The target is a lysozyme inhibitor LprI-like N-terminal domain-containing protein from Pseudomonas.

Target sequence: MKINFRFVLVLASLYFLPAHAECINSGTSQEVDECAKAEKNTADARLNGSYKKLIARAQGQYRSDARLGDEFKAKLKDSQRAWLRLRDTNCPLEAFEIEVGQAAYLTTINNCVAGMSLERAAYLDKLLPDI

Starting minibinder sequence: MRLSLEEIARRYMEERGLSEQEQDYFLVYFDGFFLFDPDPEELSDEELERYLEEAYRKMERELERQRNR

Predicted complex (target, then binder):
């Protein structure tokens, strides 16, 4: 009753959809754009939180040397200003091939801003680590 | 108590009749200023007005560049 078994190697390719692909898989281009703006706002809030936490860590670590604490904060502010200039020149580069006036242009800008803000937040979180 | 940054920006854009596209570009630039000023509520009204005006000028330059392409 049993048929001869041939080894049939079924390569089940597990296609993995990223958890952050919801904006890409939204319906209309308007819905994708609104999602990208929301992602930008969330990422910027995360970065602002990381920046404030780093300031607090610096205040704690340099409590006995206010001059060194002030220098750290001044350098951090300068670094953030430079990073913002990088963001604002980089994101148009990522959108360069998209025809201006298309919804995809602004969506790409907002996704780029969101991605850069999350990356910057993660970087700031590593400075002055606790023990 | 001062209005939120969101409400301040919204009123600024409404007073100037910005389109939805213009508002989107304006907010990219305006929101960026608060990534290195951790206490925006401590800004004077004059300092905040300068940020609003700078964001507006950046928006205008971007949109002018797009029209000339």
């Amino acid at each position: 009753m049993k048929i001869n078994f041939r080894f049939v190697l079924v390569l089940a390719s597990l296609y993995f959809l990223p958890a952050h692909a919801e904006c890409i898989n939204s319906g209309t281009s308007q819905e994708v754009d609104e999602c990208a703006k929301a992602e930008k706002n969330t990422a910027d809030a995360r970065l602002n939180g990381s920046y404030k936490k780093l300031i607090a860590r610096a205040q704690g670590q340099y409590r006995s040397d206010a001059r060194l604490g002030d220098e750290f904060k001044a350098k951090l502010k300068d670094s953030q200003r430079a990073w913002l200039r990088l963001r604002d020149t980089n994101c148009p580069l990522e959108a360069f091939e998209i025809e201006v006036g298309q919804a995809a242009y602004l969506t790409t800008i907002n996704n780029c801003v969101a991605g850069m803000s999350l990356e910057r937040a993660a970087y700031l979180d590593k400075l002055l680590p606790d023990i | 108590m001062r209005l939120s940054l969101e409400e301040i920006a919204r009123r600024y854009m409404e007073e100037r009749g910005l389109s939805e596209q213009e508002q989107d570009y304006f907010l990219v630039y305006f929101d960026g200023f608060f990534l290195f000023d951790p206490d925006p509520e401590e800004l004077s009204d004059e300092e905040l007005e300068r940020y609003l005006e700078e964001a507006y000028r950046k928006m205008e330059r971007e949109l002018e560049r797009q029209r000339n392409r």

All structures and binding outcomes here are computed predictions, not laboratory measurements.

Trial 1 makes F36P in the binder's second helix and is predicted to impair binding. F36 lies against the target's K77, Q80, R81 and L84, whereas the proline variant cannot be placed reliably. Proline removes the aromatic ring and the backbone NH, so it may cost both packing and local helix geometry. The starting design remains the parent.

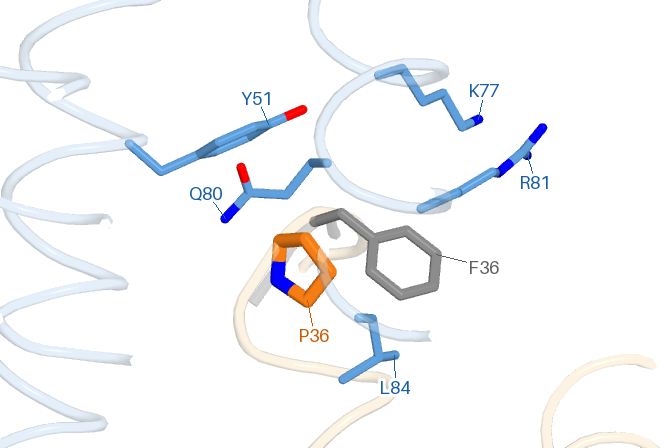
F36P near target Y51, K77, Q80, R81 and L84, with the old side chain gray, the new one orange and target residues blue. Here and below, any dashes link polar atoms that lie close in one sampled model; the text follows the consensus of the predictions, so the two can differ.

Trial 2 combines Q21E and D37E, and predicted affinity is higher. Binder position 21, in helix 2, makes no lasting target contact with either residue. Loop position 37 keeps its salt bridge to target K77. The longer glutamate might reach that lysine more comfortably, but the contacts are unchanged and neither mutation can be credited alone. Both carry forward.

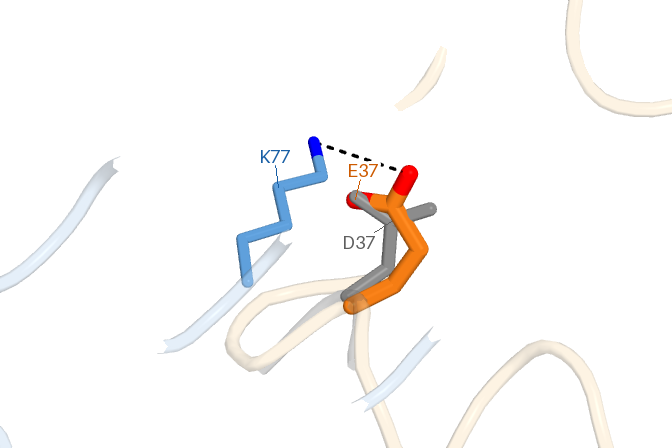
D37E beside target K77.

Trial 3, E62D in helix 3, gives a poorer predicted binder. The parent's glutamate hydrogen bonds to target Y105, while aspartate only grazes target P92. Since the charge is the same, the shorter reach is a plausible cause.

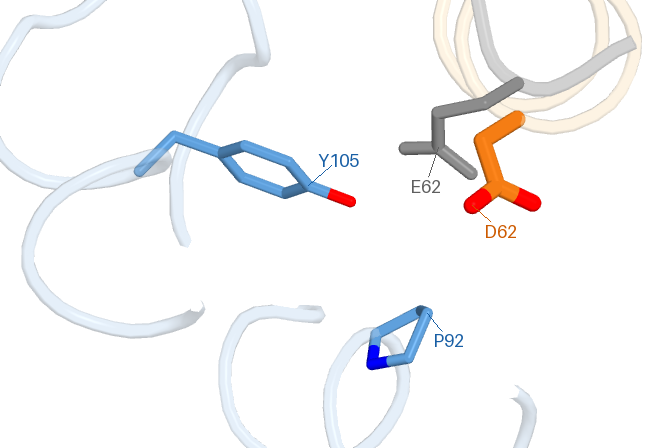
E62D with target P92 and Y105.

Trial 4 introduces Y51E in the binder's third helix, and predicted affinity is much lower. The tyrosine only brushes target R81, and glutamate finds no consistent partner. Elsewhere, binder L35 and P38 lose their backbone hydrogen bonds to target Q80 and K52, and binder R69 comes away from target V100. This suggests that the tyrosine supports the binder's shape, helping other residues meet the target.

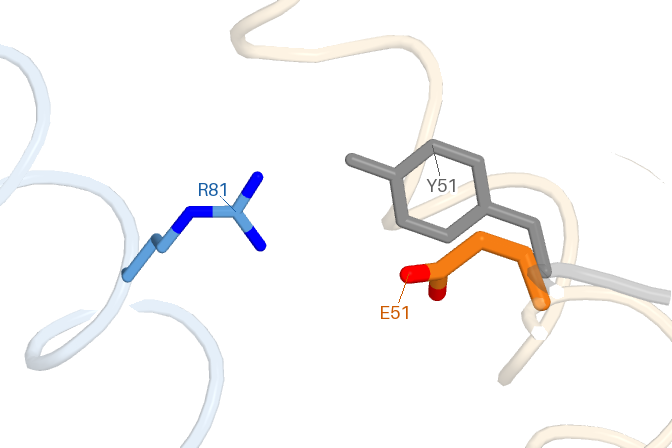
Binder mutation Y51E near target R81.

In trial 5, D24W is predicted to impair binding severely. D24, on helix 2, forms a salt bridge with target K37 and rests against target L106, although it also sits near the like-charged target D33. With tryptophan, no dependable bound arrangement emerges. Losing the ion pair and adding a bulky ring probably outweigh any relief from repulsion.

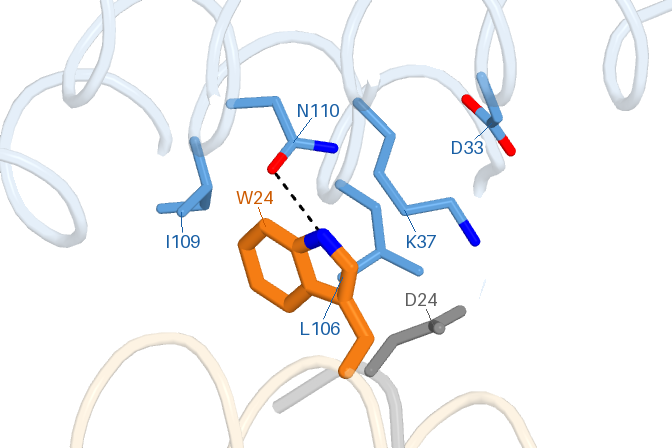
D24W among target D33, K37, L106, I109 and N110.

Trial 6 tests F33A in helix 2, and predicted affinity drops. The phenyl ring leans on target L84, and alanine keeps no regular contact with the target. A methyl group is probably too small to replace that hydrophobic surface.

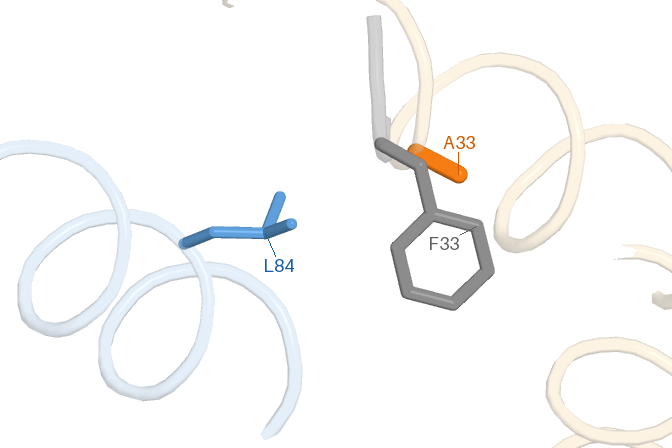
F33A next to target L84.

Trial 7 pairs G32W with R65Y and yields a far poorer predicted binder. G32, in helix 2, lies just within reach of target L84 and R87, while R65, in helix 3, has no stable target partner. The variant has no convincing docked position. Tryptophan may be too large for the space beside the glycine, but the two mutations are not tested separately.

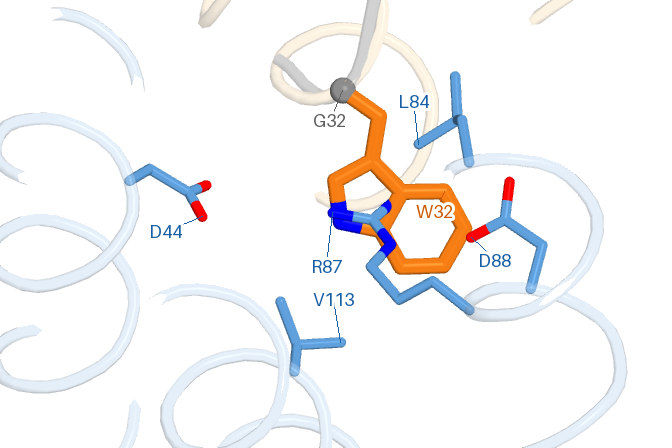
G32W, overlaid on the parent's pose, with target D44, L84, R87, D88 and V113.

Trial 8 makes Y25I and E62F together, and predicted affinity falls sharply. In the parent, Y25 on helix 2 sits against target Y105 and L106, and E62 hydrogen bonds to that same Y105. The variant's placement is uncertain. Changing two neighbours of one target tyrosine may disrupt that patch, though the blame cannot be divided.

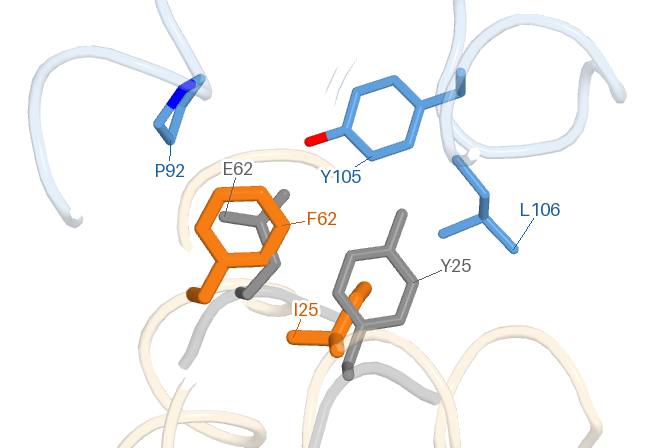
Y25I and E62F around target P92, Y105 and L106.

Trial 9 tries E62H alone, which is predicted to impair binding greatly. The parent's hydrogen bond to target Y105 gives way to a complex that cannot be modelled with confidence. Histidine can form hydrogen bonds too, but its mostly neutral ring seems a poor substitute for a flexible carboxylate.

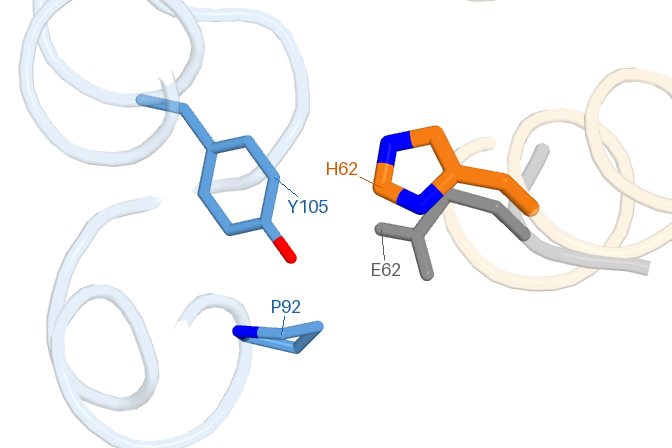
E62H beside target P92 and Y105.

Trial 10, V28I in helix 2, produces a better predicted binder. Both residues make a backbone hydrogen bond to target R87, so that contact does not explain the gain. Isoleucine keeps the branched, nonpolar character of valine, and its extra carbon may fill the space against the target more fully. This design becomes the parent.

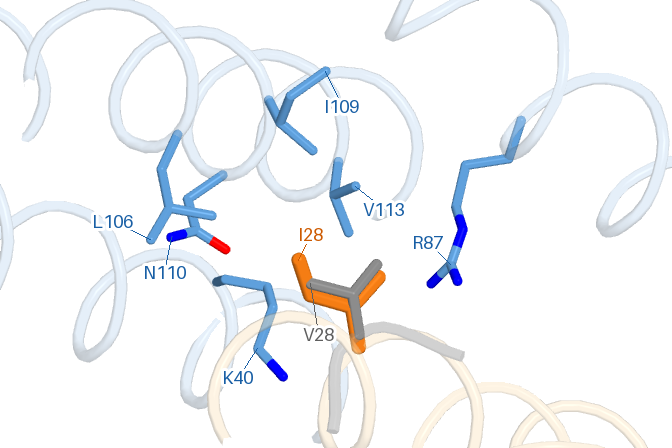
V28I among target K40, R87, L106, I109, N110 and V113.

Trial 11 repeats E62H on the new parent, and predicted affinity is again far lower. Here E62 only skims target P92 and Y105, so its value probably goes beyond the earlier hydrogen bond. Histidine does settle against Y105, but binder D24 and P38 lose their packing with target K37 and I55. A closer local contact can come with a looser fit elsewhere.

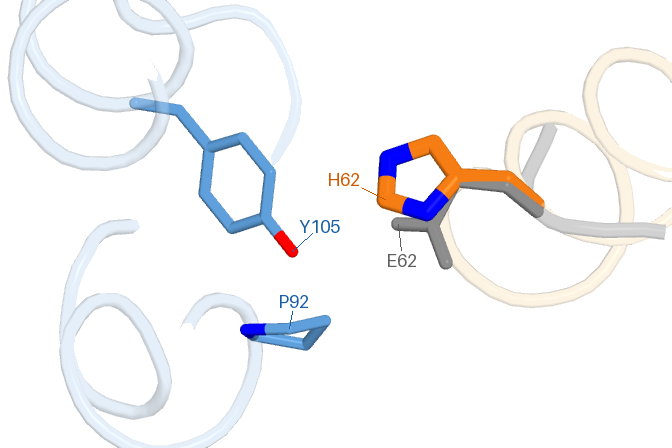
E62H in the I28 background, with target P92 and Y105.

Trial 12 brings in D31S and Q66E, a pair predicted to impair binding substantially. On helix 2, the salt bridge from D31 to target K40 becomes a serine hydrogen bond. On helix 3, Q66 touches target V100 and Y105, while glutamate retains only V100. Binder P38 gains packing with target K52, and binder D24 loses its packing with target K37. Giving up the charge pair is a plausible cost, but either mutation could be responsible.

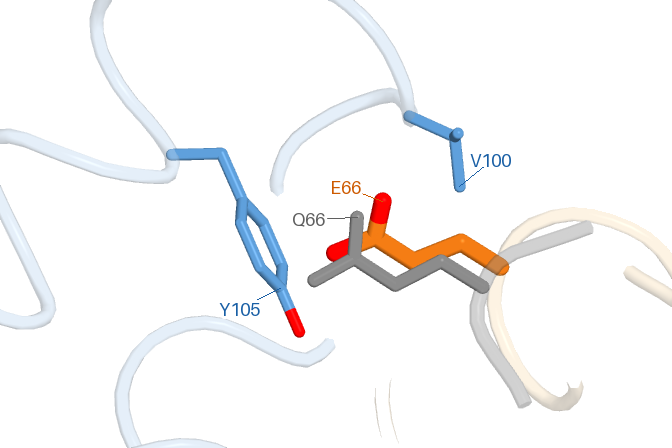
Q66E near target V100 and Y105.

With Y25F in trial 13, predicted affinity is lower. This parent's tyrosine contacts target L106, and phenylalanine contacts both L106 and Y105, so the contacts do not account for the decline. The hydroxyl may help by keeping a partly exposed ring solvated.

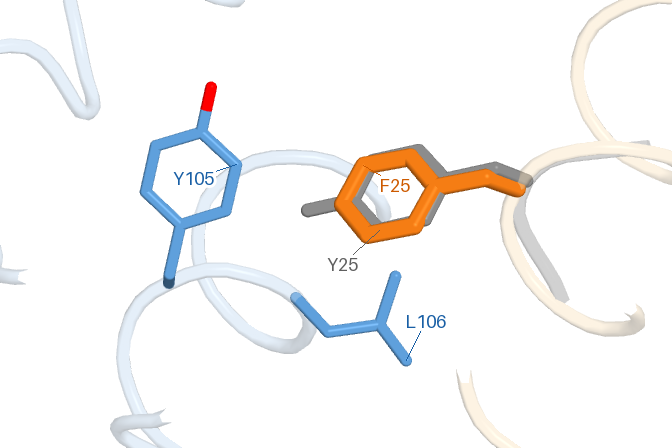
Y25F alongside target Y105 and L106.

Trial 14 makes I28Q, and the result is a much poorer predicted binder. Isoleucine has its backbone hydrogen bond to target R87, whereas the glutamine variant finds no well-defined binding position. Glutamine offers the same backbone groups, which points to the side chain. Together with V28I, this suggests a site suited to branched hydrophobic residues, where a polar amide is costly to bury.

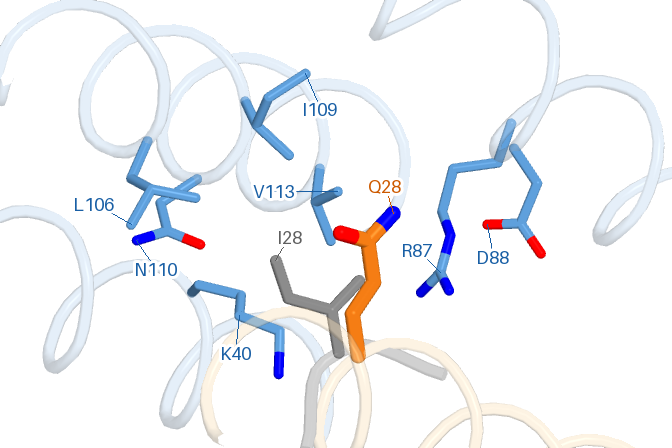
I28Q with target K40, R87, D88, L106, I109, N110 and V113.

Trial 15 substitutes F33K, and predicted affinity is markedly lower. The phenylalanine only lightly meets target L84 in this parent, and lysine has no persistent target contact. Binder F34 gains a backbone hydrogen bond to target N48, and binder F36 gains packing with target Y51. However, binder L35 loses its backbone hydrogen bond to target Q80, and target K77 loses both its packing with F36 and its salt bridge to binder E37. Since alanine also fares worse, the ring at 33 may help position this end of helix 2.

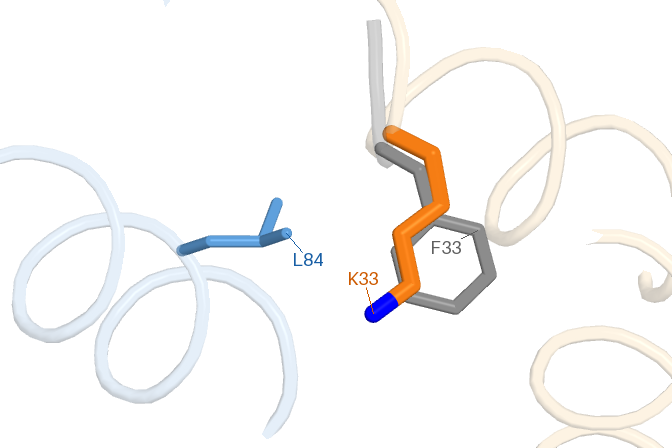
F33K beside target L84.

Trial 16, F36L, is predicted to improve binding. Leucine keeps the backbone hydrogen bond to target Y51 and still nestles against target Q80, R81 and L84, giving up only the packing with K77. Binder F34 and E37 gain backbone hydrogen bonds to target N48, and binder D39 gains a salt bridge to target K52. A smaller hydrophobic residue that, unlike proline, suits a helix may let the adjoining loop settle closer. The mutation is kept.

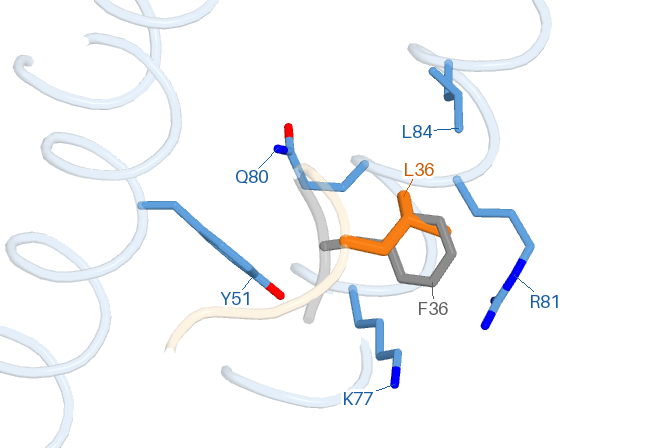
F36L among target Y51, K77, Q80, R81 and L84.

The best design overall carries Q21E, V28I, F36L and D37E. It is a far better predicted binder than the starting design, and its interface is modelled with confidence.

Final sequence: MRLSLEEIARRYMEERGLSEEEQDYFLIYFDGFFLLEPDPEELSDEELERYLEEAYRKMERELERQRNR

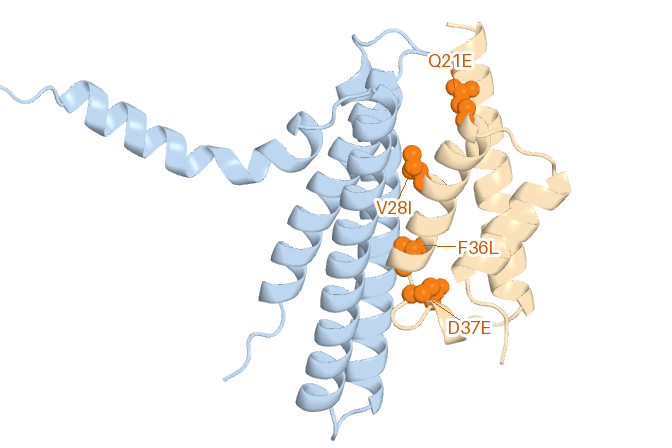
The whole final complex, with the target pale blue, the binder pale orange and side chains that differ from the start as orange spheres.

Against this target, the predictions favor a binder whose second helix presents well-fitted hydrophobic side chains. Binder Y25 meets target L106, F33 meets target L84, and L35 lies against target D44, L47 and W83. Isoleucine is the preferred residue among those tried at binder position 28, beside target R87, and leucine at 36, against target Q80, R81 and L84. Backbone hydrogen bonds from binder residues 34 to 37 tie the end of the helix to target N48, Y51 and Q80.

Around that core, the predictions favor acidic residues facing the target's lysines: binder D24, D31, E37 and D39 pair with target K37, K40, K77 and K52, respectively. Helix 3 and the tail add a salt bridge from binder K58 to target D88, and contacts from binder Q66 and R69 to target V100. Binder Y51 and E62 are worth keeping even though they make little direct contact in the final model.

The changes to avoid in the binder are proline at 36, glutamine at 28, a small or charged residue at 33, tryptophan at 24, loss of the hydroxyl at 25, glutamate at 51, and aspartate or histidine at 62. Bulk at 32 and loss of the charge at 31 also look unfavorable, although each is seen only alongside a second mutation.